# Substitutions in a helical minibinder against FliT

A lone tyrosine stood out in the binding site on flagellar protein FliT from Fusibacter sp. 3D3, the only aromatic residue on a helical surface of aliphatic, polar and charged side chains. All structures and binding effects described here were computed, and none was measured.

Target sequence: MGNELEQKYLLLMALYDATYVLKKAIETQEYDQIEQMVLEREHIIQQIDALKLNEMDGISNSEAIEKIKTMLIKIKEIDDFNLKNMPSVILTLQESINESKIKTNEVNKAKMVYDQYQGVPMYKQGNRFDIRK

Starting binder, 81 residues: SNEDLQIYKDFFIKLFRLANMLKQVVPLLEELAKMKKKKGGDEDEIEEIEEELEELQEEANDEFEDLIESWEKVEKAAKKQ

Folding the sequences together gives this model.
């Protein structure tokens, strides 16, 4: 009877820990760790969803239910913080895309200048373009 | 809800994919710049890197557009809670 409620609480503790690590990964922009934590969170949530808690709805176990409710609130607070922080992360990625384009233009400009000097066969043509004129 | 969880998961996966593309683009650009400034650079290798860069930059632009659409879904889901 209480084993499934205890399992839910333990899974929520694991979800809290994974969510906190996800927060740190977002703050430090450790994208490999972000992917890992998102997948781990999904796995934990699937285990929570697999629990058969309908049989427990008729049980007056308000203290355990309040502990679970409190843990859900803590997880939501971290999720809300991550959502508030995410426009800054998206902007950083947009700036990185724009920087890539700027660097590409700089590389192309250097190539264009080099090609112009190499593609003008002035001394092969006997200097027909004498500037003295 | 399970649908909201998929929306959040999809967003973070797109975020990771875009970051990974940009991780690959920056050092390729730096390598290309070095090769173009060096005398005797291999022109076939330079062209290969240029094509890879162009493809990655196009993919990154497309992924960013998808990321913005996915973020809008996340914001909408968050407002309903």
């Amino acid at each position: 009877m209480g084993n499934e409620l205890e399992q839910k609480y333990l899974l929520l503790m694991a979800l809290y820990d994974a969510t906190y690590v996800l927060k740190k990964a977002i703050e430090t922009q450790e994208y490999d760790q972000i992917e890992q934590m998102v997948l781990e969170r999904e796995h934990i949530i699937q285990q929570i969803d697999a629990l058969k808690l309908n049989e427990m709805d008729g049980i007056s176990n308000s203290e355990a239910i309040e502990k679970i409710k409190t843990m859900l609130i803590k997880i939501k607070e971290i999720d809300d913080f991550n959502l508030k922080n995410m426009p800054s992360v998206i902007l950083t990625l947009q700036e990185s895309i724009n920087e890539s384009k700027i660097k590409t233009n700089e590389v192309n400009k250097a190539k264009m200048v080099y090609d112009q000097y190499q593609g003008v066969p002035m001394y092969k043509q006997g200097n027909r373009f004498d500037i003295r004129k | 809800s399970n649908e909201d969880l998929q929306i959040y998961k999809d967003f973070f996966i797109k975020l990771f994919r875009l970051a990974n593309m940009l991780k690959q683009v920056v050092p390729l650009l730096e390598e290309l710049a070095k090769m173009k400034k060096k005398k005797g650079g291999d022109e076939d290798e330079i062209e290969e890197i240029e094509e890879e860069l162009e493809e990655l930059q196009e993919e990154a632009n497309d992924e960013f557009e998808d990321l913005i659409e996915s973020w809008e879904k996340v914001e909408k889901a968050a407002k309903k809670q």

That tyrosine, target Y31, lay against L15, F16 and A19 of binder helix 1. The same helix ran past target V38 and E42 near its start and reached target V107 at its far end. Binder helix 2 added F64 and W71 around target I90, along with hydrogen bonds from Q57 and N61. Each variant was made from the current lead, initially this starting design, and compared with it.

## Charged positions and the flanks of the interface

Changing K to V at position 9, in helix 1, made the modelled interaction weaker. The lysine had rested against target V38 and E42 and formed a salt bridge with the glutamate. Valine kept both neighbours but had no charge to offer, so the missing ion pair was the likely cost.

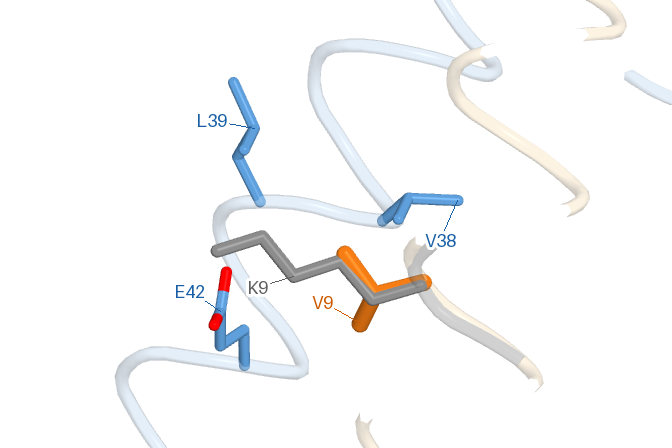
K to V at position 9, with the old side chain in gray, the new one in orange and target V38, L39 and E42 in blue. Throughout, dashed lines are the polar contacts of just the one model drawn; a bond that most other predictions lack is treated as absent in the text.

E to A at position 50, in helix 2, was predicted to be neutral. Neither side chain held a lasting contact with the target, which probably explained why the charge was dispensable. The substitution was not kept.

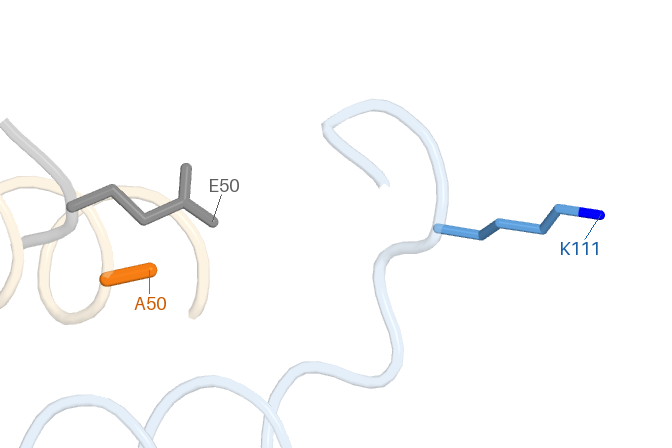
E to A at position 50, shown with target K111.

With L to I at position 22, in helix 1, the modelled interface neither improved nor deteriorated. Leucine had touched target S96 and I97, and its isomer also reached target L93. The extra neighbour brought no evident benefit, and leucine stayed.

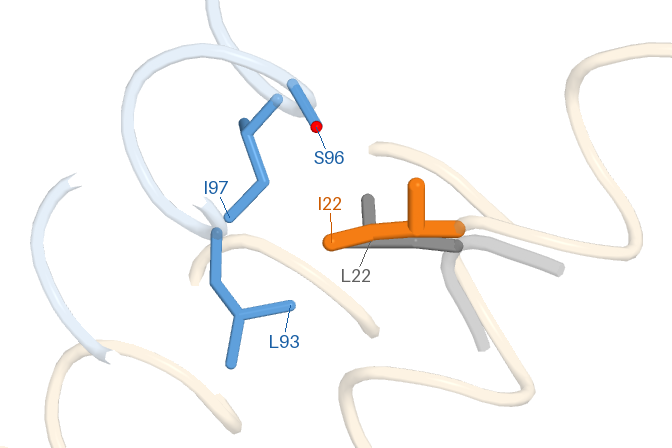
L to I at binder position 22, beside target L93, S96 and I97.

The predicted effect of E to K at position 30, in helix 1, was strongly negative. Neither residue engaged the target steadily, yet the binder shifted its pose. Reversing the charge may have altered the electrostatics within the binder or between the chains, but direct contacts did not explain the result.

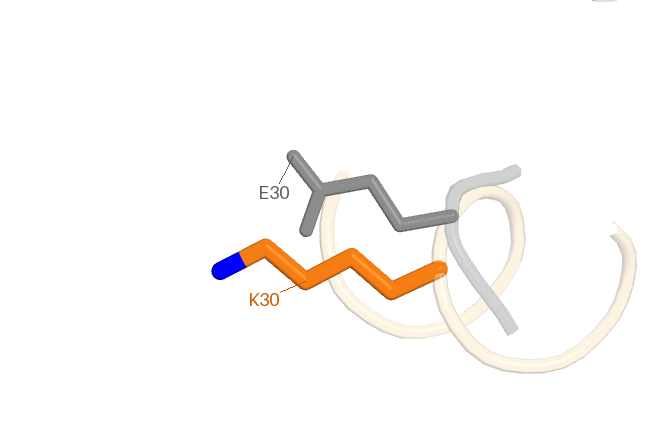
E to K at position 30, with the old binder laid onto the new pose and no target residue near enough to draw.

The variant with W to Y at position 71, in helix 2, was inferior by the score. Both rings met target L83, M86, P87 and I90. The larger indole presumably covered this nonpolar patch more fully than tyrosine could, so having the same neighbours need not have meant an equal fit.

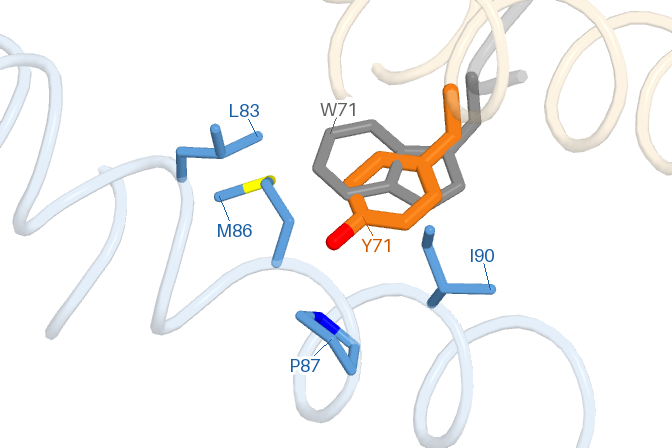
W to Y at position 71, against target L83, M86, P87 and I90.

V to L at position 25, in helix 1, left the modelled interaction about as strong as before. Either side chain only grazed target S100. Binder A60 gained a contact with target I97, to no clear effect, and the starting design remained the current lead.

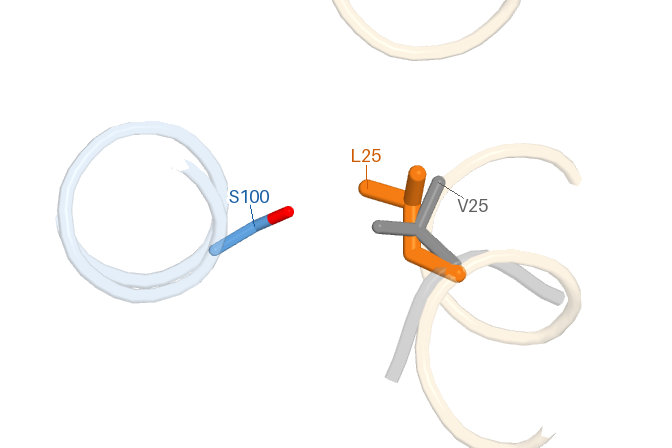
V to L at position 25, near target S100.

## Helix 1 along target V38, M86 and L93

On changing F to Y at position 12, the modelled interface improved. Phenylalanine had sat among target I26, V38 and M86, and tyrosine retained these while extending to target L22 and I34. No hydrogen bond was evident for the added hydroxyl, so fuller occupation of this hydrophobic pocket was the more plausible explanation. This variant became the current lead.

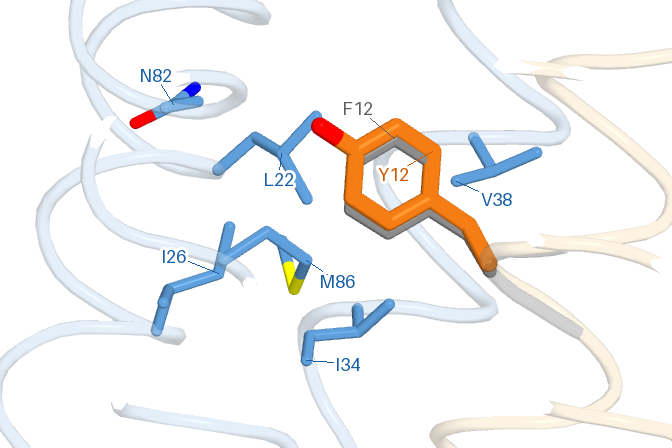
F to Y at position 12, among target L22, I26, I34, V38, N82 and M86.

Next door, I to W at position 13 was predicted to be deleterious. Both residues leaned on target E35, but binder Y12 now lost target L22, and binder L15 lost target M86. The bulky indole seemed to disturb the seating of its neighbours while finding no new partner of its own.

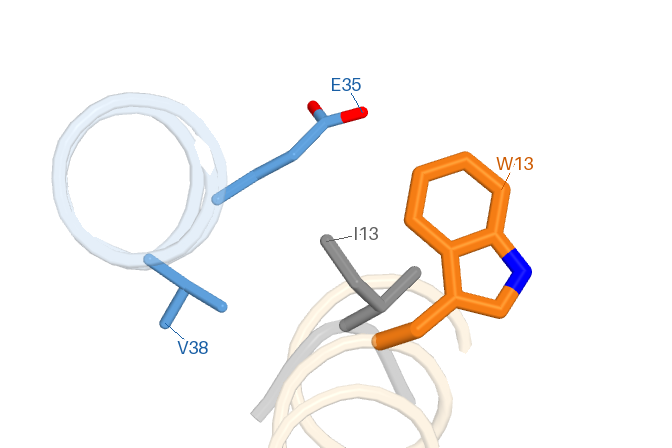
I to W at position 13, with target E35 and V38.

L to M at position 18 made the modelled interaction much weaker. Methionine met target L93 and I97 just as leucine had, so the contacts left the size of the loss unexplained. A compact, branched side chain may have fitted these aliphatic residues better than a flexible, unbranched one.

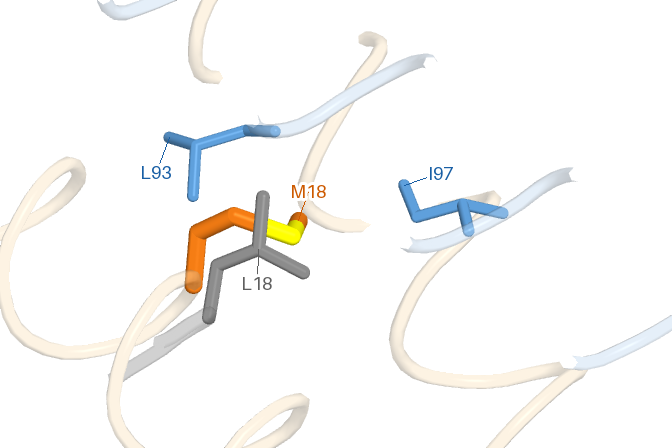
L to M at position 18, facing target L93 and I97.

For Y to K at position 12, the predicted effect was large and negative. The variant could not be placed reliably on the target, so no contacts could be assigned to lysine. Tyrosine had occupied the pocket lined by target L22, I26, I34, V38 and M86, where losing a ring and burying a charge would both be expected to cost heavily. The current lead kept Y12.

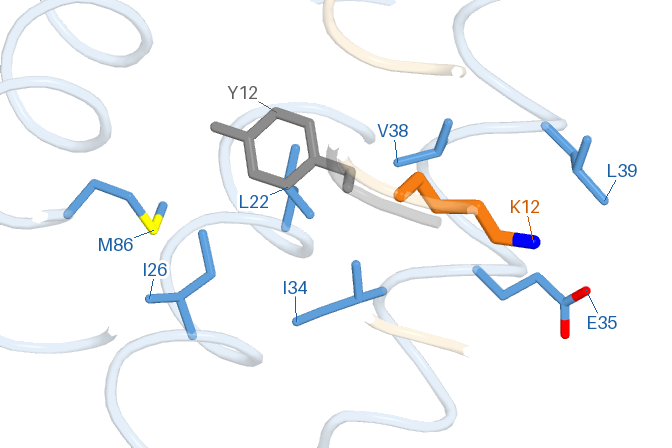
Y to K at position 12, with the variant laid onto the earlier design's pose near target L22, I26, I34, E35, V38, L39 and M86.

## The margins of helix 2

The modelled interface deteriorated sharply with L to F at position 53. The ring still touched target T104, as leucine had, but binder Q57 lost its hydrogen bond to the backbone of target S100. Binder L29 also moved from target T104 to S100, and binder L22 parted from target S96. These changes suggested that phenylalanine crowded a closely fitted region.

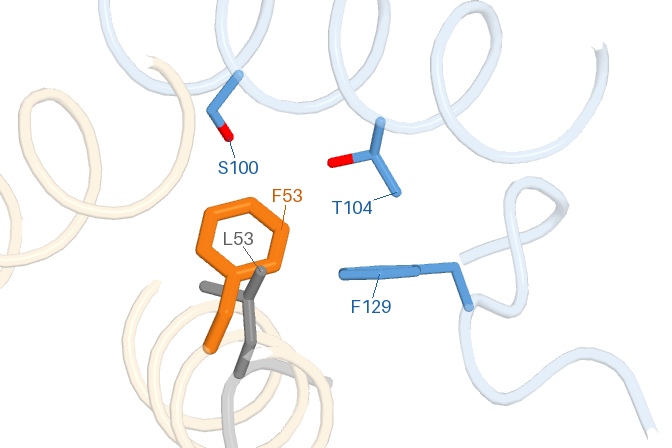
L to F at position 53, with target S100, T104 and F129.

E to F at position 65 was about level with the current lead by the score. Neither glutamate nor phenylalanine made persistent contact with the target, so the added hydrophobic surface apparently had nothing to cover. It was not carried forward.

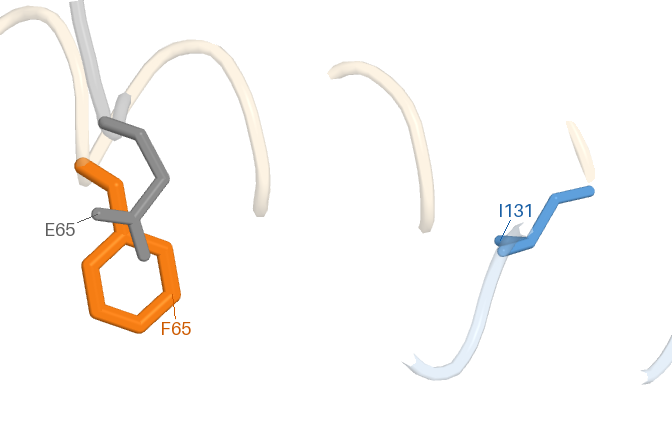
E to F at position 65, shown with target I131.

## The acidic rim from target D32 to E42

F to L at position 16, in helix 1, had no appreciable predicted effect. Phenylalanine had lain against target Y31, D32 and E35, whereas leucine met target Y31, I34 and E35. Elsewhere, binder K9 lost target V38 and binder Y12 lost target L22. The ring thus appeared unnecessary here, although the current lead was unchanged.

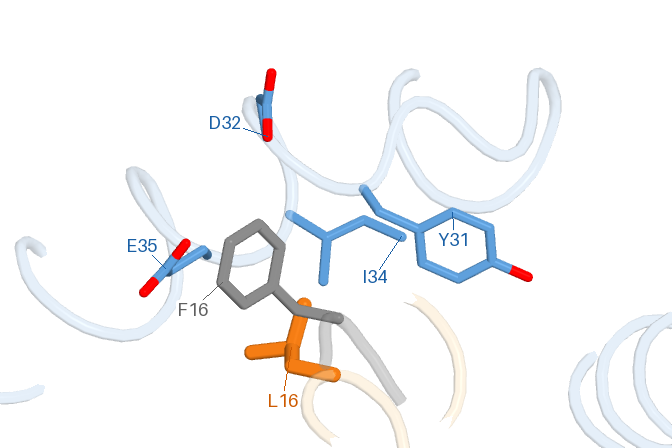
F to L at position 16, beside target Y31, D32, I34 and E35.

F to Q at position 16 made the modelled interaction stronger. Glutamine preserved the contacts with target Y31, D32 and E35, added I34, and hydrogen-bonded to the backbone of I34 and E35. Since leucine had also reached target I34 without benefit, the gain probably came from the amide, which could satisfy backbone groups as neither nonpolar residue could. This variant, carrying Y12 and Q16, became the current lead.

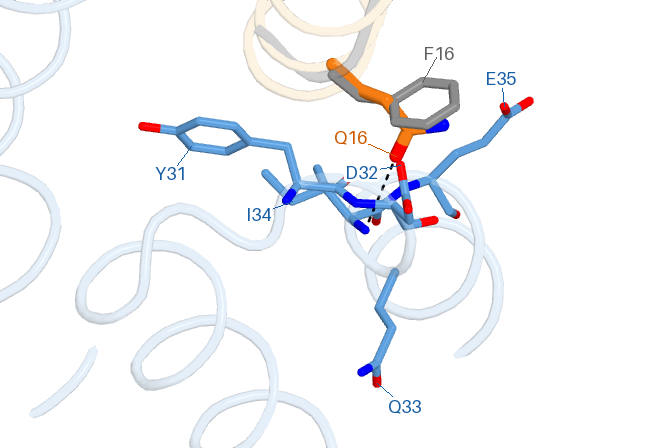
F to Q at position 16, beside target Y31, D32, Q33, I34 and E35.

The substitution of K to R at position 9 was inferior by the score. Arginine reproduced lysine's contacts with target V38 and E42, including the salt bridge. However, binder Q6 lost its hydrogen bond to target E42, and the distant binder L53 lost target T104. Taken with the valine result, this suggested that both charge and shape mattered, the broader guanidinium group perhaps competing with Q6 for the glutamate.

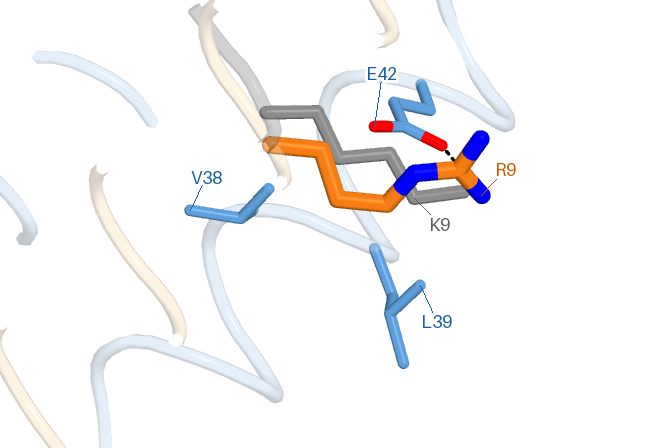
K to R at position 9, with target V38, L39 and E42.

## Around the target helix bearing I97 and K101

I to T at position 49, in helix 2, was predicted to be neutral and was not retained. Neither residue had a regular partner on the target. Binder L22 lost its contact with target S96, evidently at little cost.

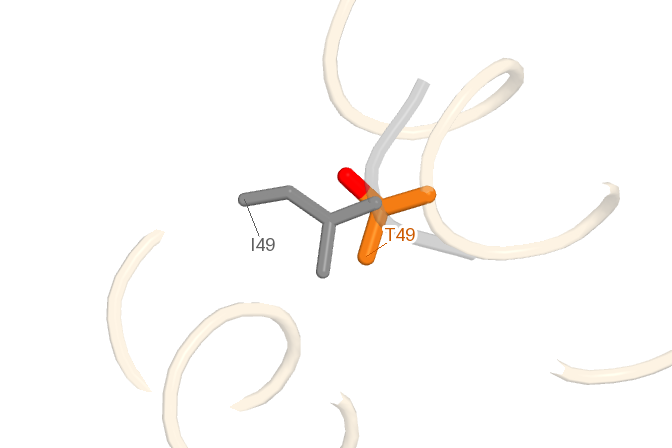
I to T at position 49, with no target residue close enough to draw.

L to I at position 22, now made alongside Y12 and Q16, again left the modelled interaction essentially unchanged. Isoleucine once more added target L93 to leucine's contacts with S96 and I97. The position seemed to accept either isomer in both backgrounds, and the current lead kept leucine.

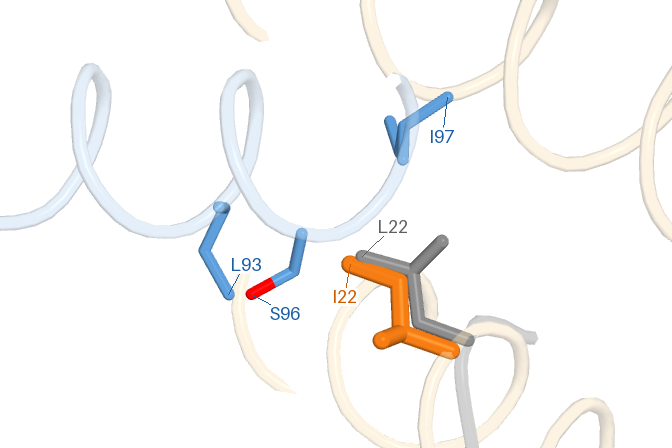
L to I at binder position 22, with target L93, S96 and I97.

With N to D at position 61, in helix 2, the modelled interface held steady. Asparagine had hydrogen-bonded to target K101 in the starting design, but in the current lead it only brushed target I97 and K101. Aspartate formed a salt bridge with that lysine, and binder I13 picked up target V38. The cost of drawing the charges out of water may have offset their attraction. The substitution was not adopted.

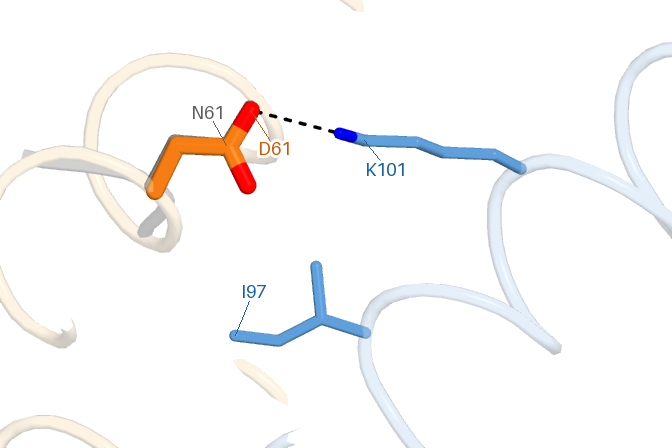
N to D at position 61, near target I97 and K101.

## The whole interface

The best design overall carried F to Y at position 12 and F to Q at position 16. It was far superior to the starting design by the score, and its interface was predicted with confidence.

Final binder: SNEDLQIYKDFYIKLQRLANMLKQVVPLLEELAKMKKKKGGDEDEIEEIEEELEELQEEANDEFEDLIESWEKVEKAAKKQ

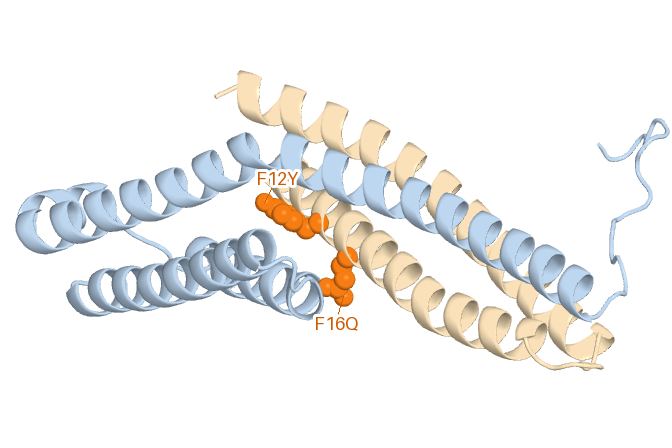
The final complex, with the target in pale blue, the binder in pale orange and the substituted side chains, Y12 and Q16, as orange spheres.

The predictions favored a closely fitted hydrophobic face. Binder position 12 did best with tyrosine in the pocket around target I34, V38 and M86. Position 18 preferred leucine to methionine, position 71 preferred tryptophan to tyrosine, and position 22 accepted leucine or isoleucine. Binder F11, L15, A19, L29, L32 and F64 also contributed to this face, though they were never varied.

Along the acidic rim, the predictions favored specific polar partners: glutamine at binder position 16 for the backbone of target I34 and E35, and lysine at position 9 for target E42. Farther along, binder Q57 supplied hydrogen bonds to target S100 and T104. The substitutions tried at positions 25, 49, 50, 61 and 65 made little predicted difference, even when one added a salt bridge.

The changes to avoid, by these predictions, were a lysine in the pocket at position 12, bulky aromatics at 13 or 53, and charge reversal at 30, despite its lack of steady contact with the target. The modelled site favored side chains that filled its nonpolar patches and paired with its polar rim without displacing their neighbours.